# A nanobody against the ATP-cone domain of NrdR

The target is the ATP-cone domain of the transcriptional repressor NrdR from *Geobacter sulfurreducens*.

Target sequence: PLVLKKDGRREPFDRLKLIAGIQKACEKRQVSRETIERLVDRLEARLPELGEKEVPSTTIGEWVMTELHDIDEVAYVRFASVYRSFKDVNE

Starting nanobody, numbered sequentially rather than by an antibody scheme: QVQLQESGGGLVQAGGSLRLSCAASGSISSIKILTWYRQAPGKQREWVATMYDGLPPEYASSVEGRFTLSRDNAKNTVYLQMNSLKPEDTAVYYCNLPHGLRQYWGQGTQVTVSS

Predicted complex (target, then binder):
Amino acid sequence: PLVLKKDGRREPFDRLKLIAGIQKACEKRQVSRETIERLVDRLEARLPELGEKEVPSTTIGEWVMTELHDIDEVAYVRFASVYRSFKDVNE
Amino acid sequence: QVQLQESGGGLVQAGGSLRLSCAASGSISSIKILTWYRQAPGKQREWVATMYDGLPPEYASSVEGRFTLSRDNAKNTVYLQMNSLKPEDTAVYYCNLPHGLRQYWGQGTQVTVSS
Repeated sequence: PLVLKKDGRREPFDRLKLIAGIQKACEKRQVSRETIERLVDRLEARLPELGEKEVPSTTIGEWVMTELHDIDEVAYVRFASVYRSFKDVNE
Repeated sequence: QVQLQESGGGLVQAGGSLRLSCAASGSISSIKILTWYRQAPGKQREWVATMYDGLPPEYASSVEGRFTLSRDNAKNTVYLQMNSLKPEDTAVYYCNLPHGLRQYWGQGTQVTVSS
């Protein structure tokens, strides 16, 4: 599905952009790139299950935050801080 | 499934206080992010405040200093303490909980502030 940005733009889901954003939040944390890739794999597998043509970028960002909360609390805080500044995630 | 129930709204004089509650139930172990919105008749829904587990909460400039978020983890409930209420705070207040790739909303609670 397309990603609906806060400014109303629609963009294709960009896996690499999202991974890069999560990796930045996980700098100097014990969170492997493989763990990040598996998180994004789970997201990609679930997006079609929603049955929606579009998914708000805020929904994706919030999901990433809640998943990171279960993985590494510092990474969660860092990701949430960046997310709050943009109110859009890198998709 | 997750259900949200707002409560604590009512009629109050300007300068008064109310405490709203948002109780989460169903398939949820903890509240990690919760947001309050409000909507006055004929207006767009307005962001009020967001609670993050482990971070300071954020408030809209229009309510900062007057509204305070708090939580009771044992009850999976988030509170919005609203002090120094003004007539422009009159609205239906909604809580929003992201969980899974879904957004959950309560039915809302009416807050009416008379002058």

All structures here are computer models, and every effect on binding is predicted from them rather than measured.

## CDR2 and the surface around target R84

The first variant carries E58V, in CDR2 of the nanobody. The original glutamate lies against target R84 and forms salt bridges with both R84 and K87. Computed binding goes up, and E58V becomes part of the parent sequence. Valine still rests on R84, although both salt bridges are gone. These ion pairs may have contributed little once the cost of dehydrating and immobilizing a flexible glutamate was paid.

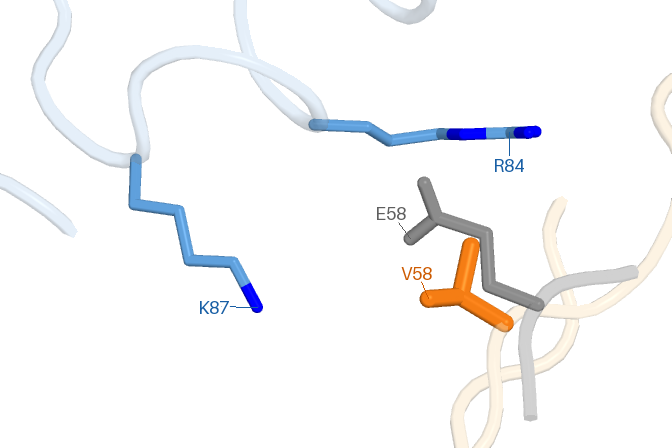
E58V beside target R84 and K87, with the old side chain in gray, the new one in orange and target residues in blue. In every panel, a dashed line is a polar contact in that particular model; the discussion ignores those that don't recur across predictions.

Y52E puts a carboxylate in place of a CDR2 ring that contacts target M65 and R84. The calculation strongly disfavors it, and Y52 stays. No reliable bound structure emerges, so the reason has to be inferred: a charge complementary to R84 is probably a poor substitute for a broad ring lying against methionine and arginine.

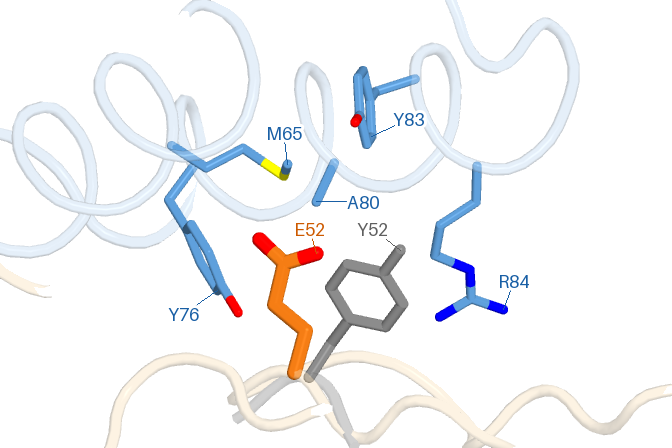
Y52E overlaid on the parent complex, near target M65, Y83 and R84.

D53N+L55A alters two nearby residues. Binder D53 hydrogen-bonds to target H69 and has a backbone hydrogen bond with Y76, while binder L55 leans on target V77 and R84. Computed binding drops sharply, and neither mutation is kept. The model cannot place this variant with confidence. Losing the charge beside H69 or the nonpolar bulk beside V77 could each be responsible.

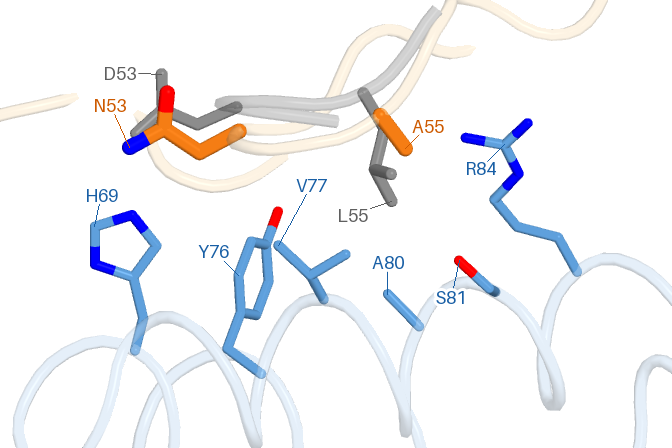
D53N+L55A overlaid on the parent complex, with target H69, Y76, V77 and R84.

## The CDR loops and the patches at target W63 and R84

V58S+L101T spans two loops. Binder V58 touches target R84, and L101, in CDR3, sits among target L43, R46, L50 and W63. Computed binding is essentially unchanged, so the parent sequence stands. S58 only grazes target R84 and D88, and T101 retains just R46. Elsewhere, binder K32 gains a backbone hydrogen bond with target Y76, binder T50 a hydrogen bond to K87, and binder Y52 a contact with Y83. These gains may offset the lost packing.

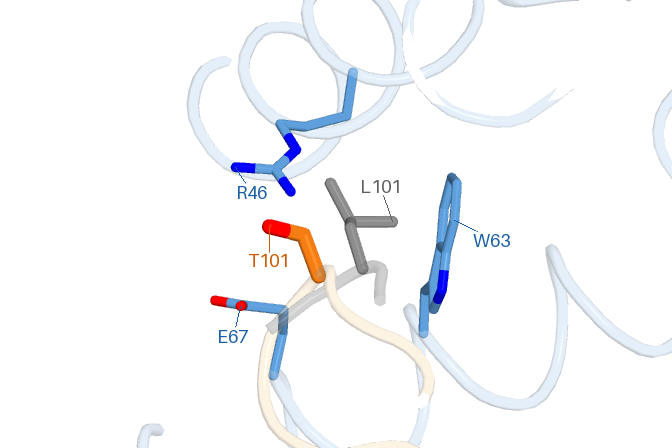
L101T near target R46, W63 and E67, with the parent binder overlaid on the variant complex.

In L55F+L101D, the leucine against target V77 and R84 becomes aromatic, and the leucine against L43, R46, L50 and W63 becomes acidic. The pair is heavily disfavored by the calculation and is dropped. There is no trustworthy structure to inspect. Burying a carboxylate among nonpolar residues would be costly, but the larger ring at position 55 might also fit badly.

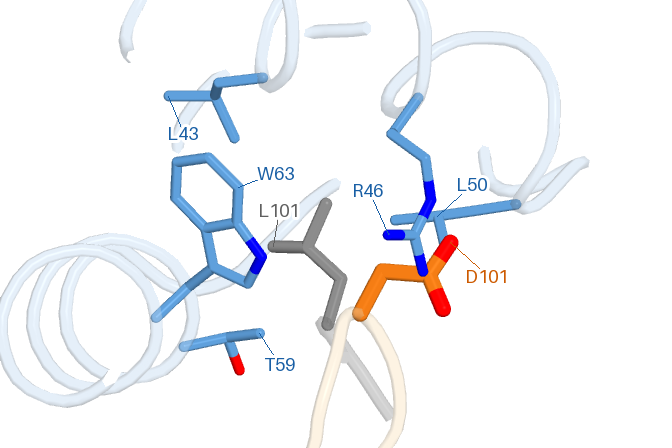
L101D overlaid on the parent complex, among target L43, R46, L50 and W63.

Y52Q exchanges the ring on target M65 and R84 for a neutral amide. Computed binding falls steeply, and the tyrosine is retained. Again the binder finds no convincing position. Since glutamine and glutamate both fare badly, the missing ring is a likelier explanation than the charge.

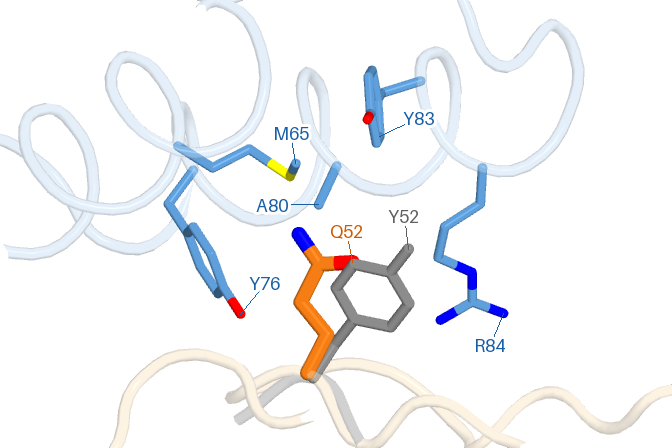
Y52Q overlaid on the parent complex, near target M65, Y83 and R84.

G100K adds a long, positive side chain to CDR3, where glycine has a backbone hydrogen bond with target R46. The calculation shows no real preference, and the parent sequence keeps its glycine. Lysine preserves that bond and adds no other contact, which suggests that its side chain finds no partner in this setting.

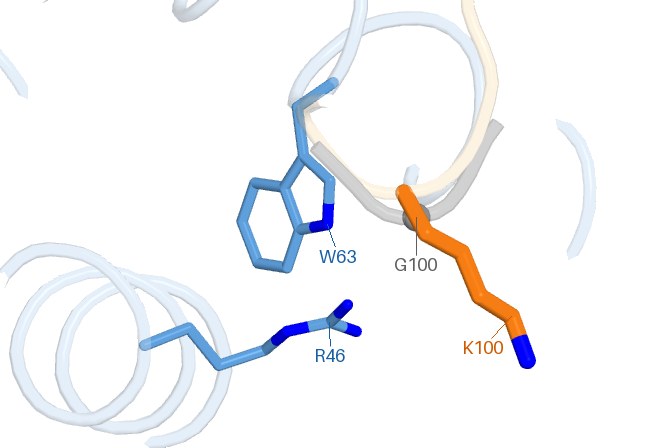
G100K with target R46 and W63.

The next variant is K32H+L101V. Binder K32, in CDR1, lies along target T66 and H69 and forms a salt bridge with D70, while binder L101 occupies the patch around target W63. Computed binding goes far down, and both mutations are discarded. The bound arrangement is too uncertain to describe. A shorter, mostly neutral histidine would probably lose the salt bridge, and valine has less reach than leucine, but the two effects cannot be separated.

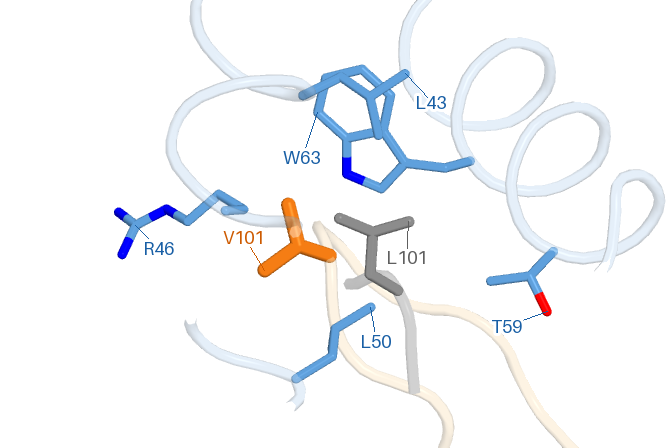
L101V among target L43, R46, L50 and W63.

L101Q changes only the leucine that contacts target L43, R46, L50 and W63. The calculation strongly disfavors it, leaving the parent sequence as it is. No dependable complex is obtained. Glutamine plausibly carries a polar amide into a largely nonpolar site. The shorter threonine was tolerated, but it came with a second mutation and new contacts elsewhere.

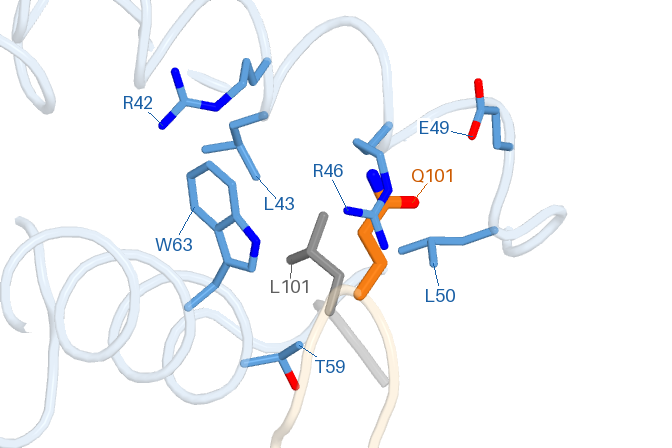
L101Q overlaid on the parent complex, with target L43, R46, L50 and W63.

V58D+L101M places an acid where valine touches target R84, and a methionine where leucine meets L43, R46, L50 and W63. Computed binding rises greatly, and this variant becomes the parent sequence. D58 forms a salt bridge with R84, though it also approaches the like charge of target D88. M101 keeps L43, R46 and W63, leaves L50, and reaches target L39, R42 and E67. Binder P98 and Q103 gain contacts with target T66 and T59, respectively, while binder R102 comes near the positive R46.

An unbranched, flexible and nonpolar side chain may settle farther between the target's helices, and aspartate may pair with R84 at less cost in flexibility than the original glutamate. Neither mutation is tested alone, so the gain belongs to the pair.

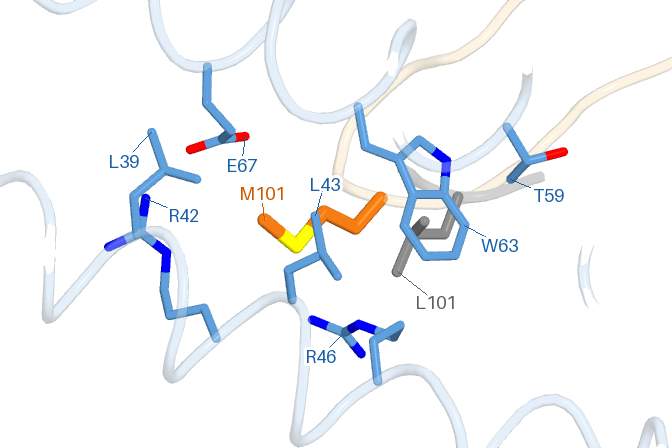
L101M among target L39, R42, L43, R46, W63 and E67.

## CDR1 position 34 and CDR3 positions 100 and 103

L34V shortens a CDR1 residue that has no persistent contact with the target. Computed binding holds level, and L34 is kept. Valine makes no lasting contact either, which probably explains the indifference.

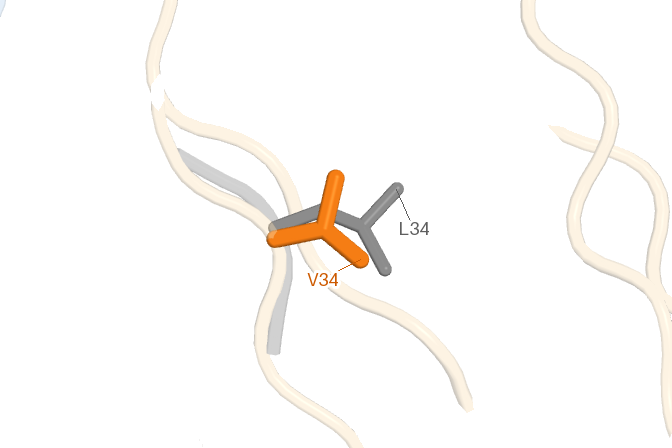
L34V, with no target residue near enough to be drawn.

G100K is now made in the parent sequence containing D58 and M101, where the glycine only brushes target R46. The calculation favors it, and K100 is carried forward. Lysine makes glancing contact with target R46, E67 and D70. Attraction to the two acids is a possible reason, although no salt bridge appears and such light contacts do not settle the matter. A mutation that is neutral in one sequence can thus be worth repeating after its neighbor changes.

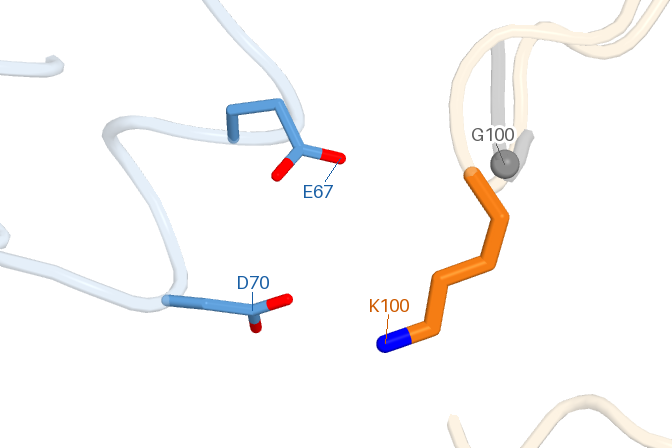
G100K with target E67 and D70.

Q103F replaces a CDR3 glutamine that rests on target T59 and hydrogen-bonds to E62 and W63. A large fall in computed binding follows, and Q103 remains. Phenylalanine touches T59 and W63 but makes neither hydrogen bond, and binder Y52 loses its contact with target Y83. This site appears to need polar partners more than extra nonpolar surface.

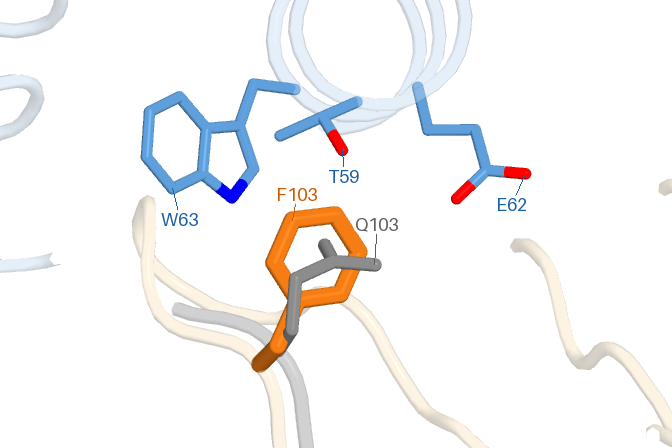
Q103F with target T59, E62 and W63.

## The sites around target M65 and L43

Y52F removes the hydroxyl from a tyrosine that now lies against target M65, Y83 and R84 and hydrogen-bonds to K87. Computed binding is about the same, and the parent sequence retains tyrosine. Phenylalanine loses the bond to K87 but preserves all three packing contacts, implying that the ring supplies most of this residue's contribution.

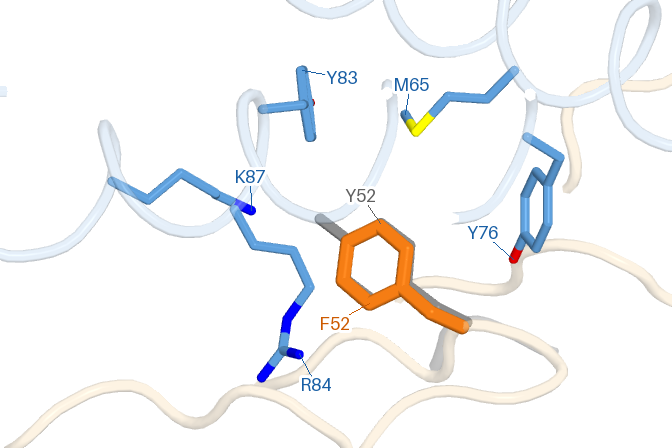
Y52F among target M65, Y83, R84 and K87.

M101W brings an indole to the site where methionine contacts target L39, R42, L43, R46, W63 and E67. It is disfavored by the calculation and is not adopted. Tryptophan touches the same residues, but its neighbors change. Binder Q103 loses its hydrogen bonds to target E62 and W63, and binder R102 trades packing against R46 for a backbone hydrogen bond with W63. The rigid, bulky ring seems to fit at the expense of the surrounding loop.

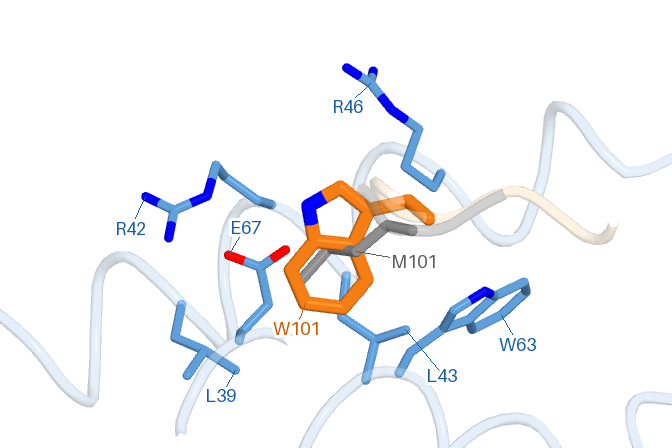
M101W among target L39, R42, L43, R46, W63 and E67.

Y52D substitutes a short acid for the tyrosine that engages target M65, Y83, R84 and K87. Computed binding goes down sharply, and the mutation is set aside. The model settles on no clear binding mode. As with glutamate, the nearby positive charges apparently cannot compensate for the loss of the ring.

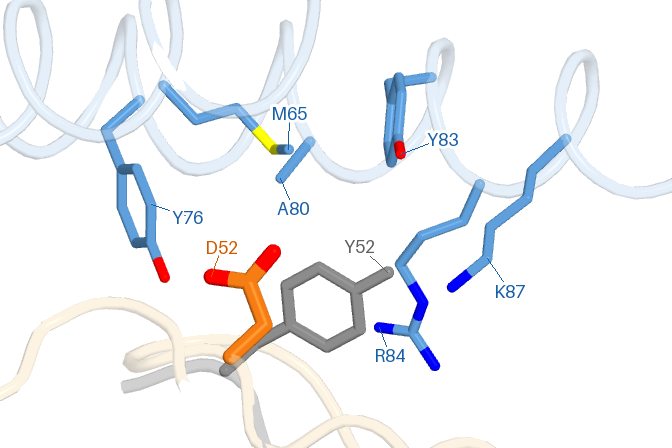
Y52D overlaid on the parent complex, near target M65, Y83, R84 and K87.

Y52V+K100M puts a small, branched side chain in place of that same tyrosine, and removes the charge from the lysine that skims target R46, E67 and D70. The calculation disfavors the pair by a wide margin, so the parent sequence is unchanged. No reliable contacts can be assigned. Valine may be too small to cover the ring's site, in keeping with the other variants at position 52, but K100M may contribute as well.

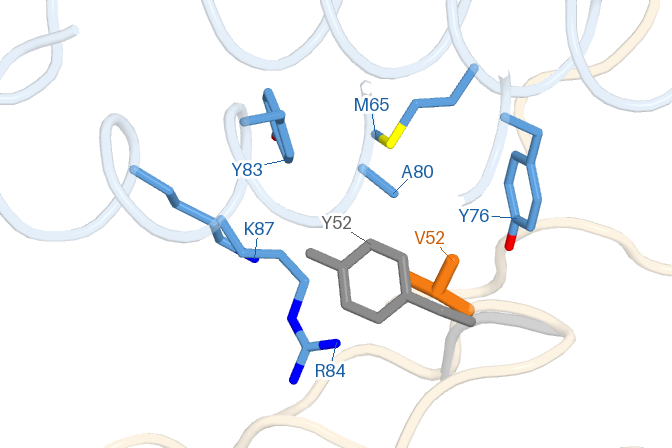
Y52V overlaid on the parent complex, near target M65, Y83, R84 and K87.

## The whole interface

The best design overall differs from the start by E58D+G100K+L101M. Its computed binding is far stronger, and its interface is modelled with confidence.

Final sequence: QVQLQESGGGLVQAGGSLRLSCAASGSISSIKILTWYRQAPGKQREWVATMYDGLPPDYASSVEGRFTLSRDNAKNTVYLQMNSLKPEDTAVYYCNLPHKMRQYWGQGTQVTVSS

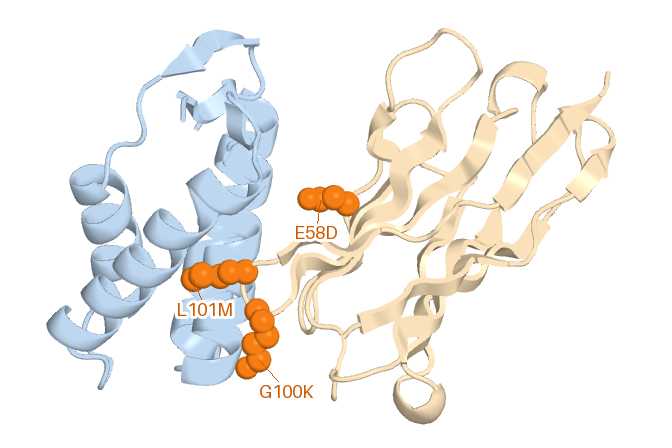
The final complex, with the target in pale blue, the binder in pale orange and the side chains of E58D+G100K+L101M as orange spheres.

The predictions favor a binder that fills two packing sites. Binder position 52 calls for an aromatic ring, tyrosine or phenylalanine, against target M65, Y83 and R84. Position 101 does best with a long, flexible, nonpolar side chain among target L39, L43 and W63. The preferred combination has methionine there and aspartate at binder position 58, facing target R84, although a salt bridge from position 58 is not favored in every form.

Polar contacts surround these sites. The calculation prefers a hydrogen-bonding glutamine at binder position 103, facing target E62 and W63, and a lysine at position 100 once D58 and M101 are present. Binder K32, paired with target D70, and binder D53, bonded to target H69, also seem worth preserving, though each was changed only alongside another mutation.

The changes to avoid, according to the predictions, are removing the ring at position 52, placing glutamine or bulky tryptophan (and probably an acid) at position 101, and trading the hydrogen bonds at position 103 for a nonpolar ring.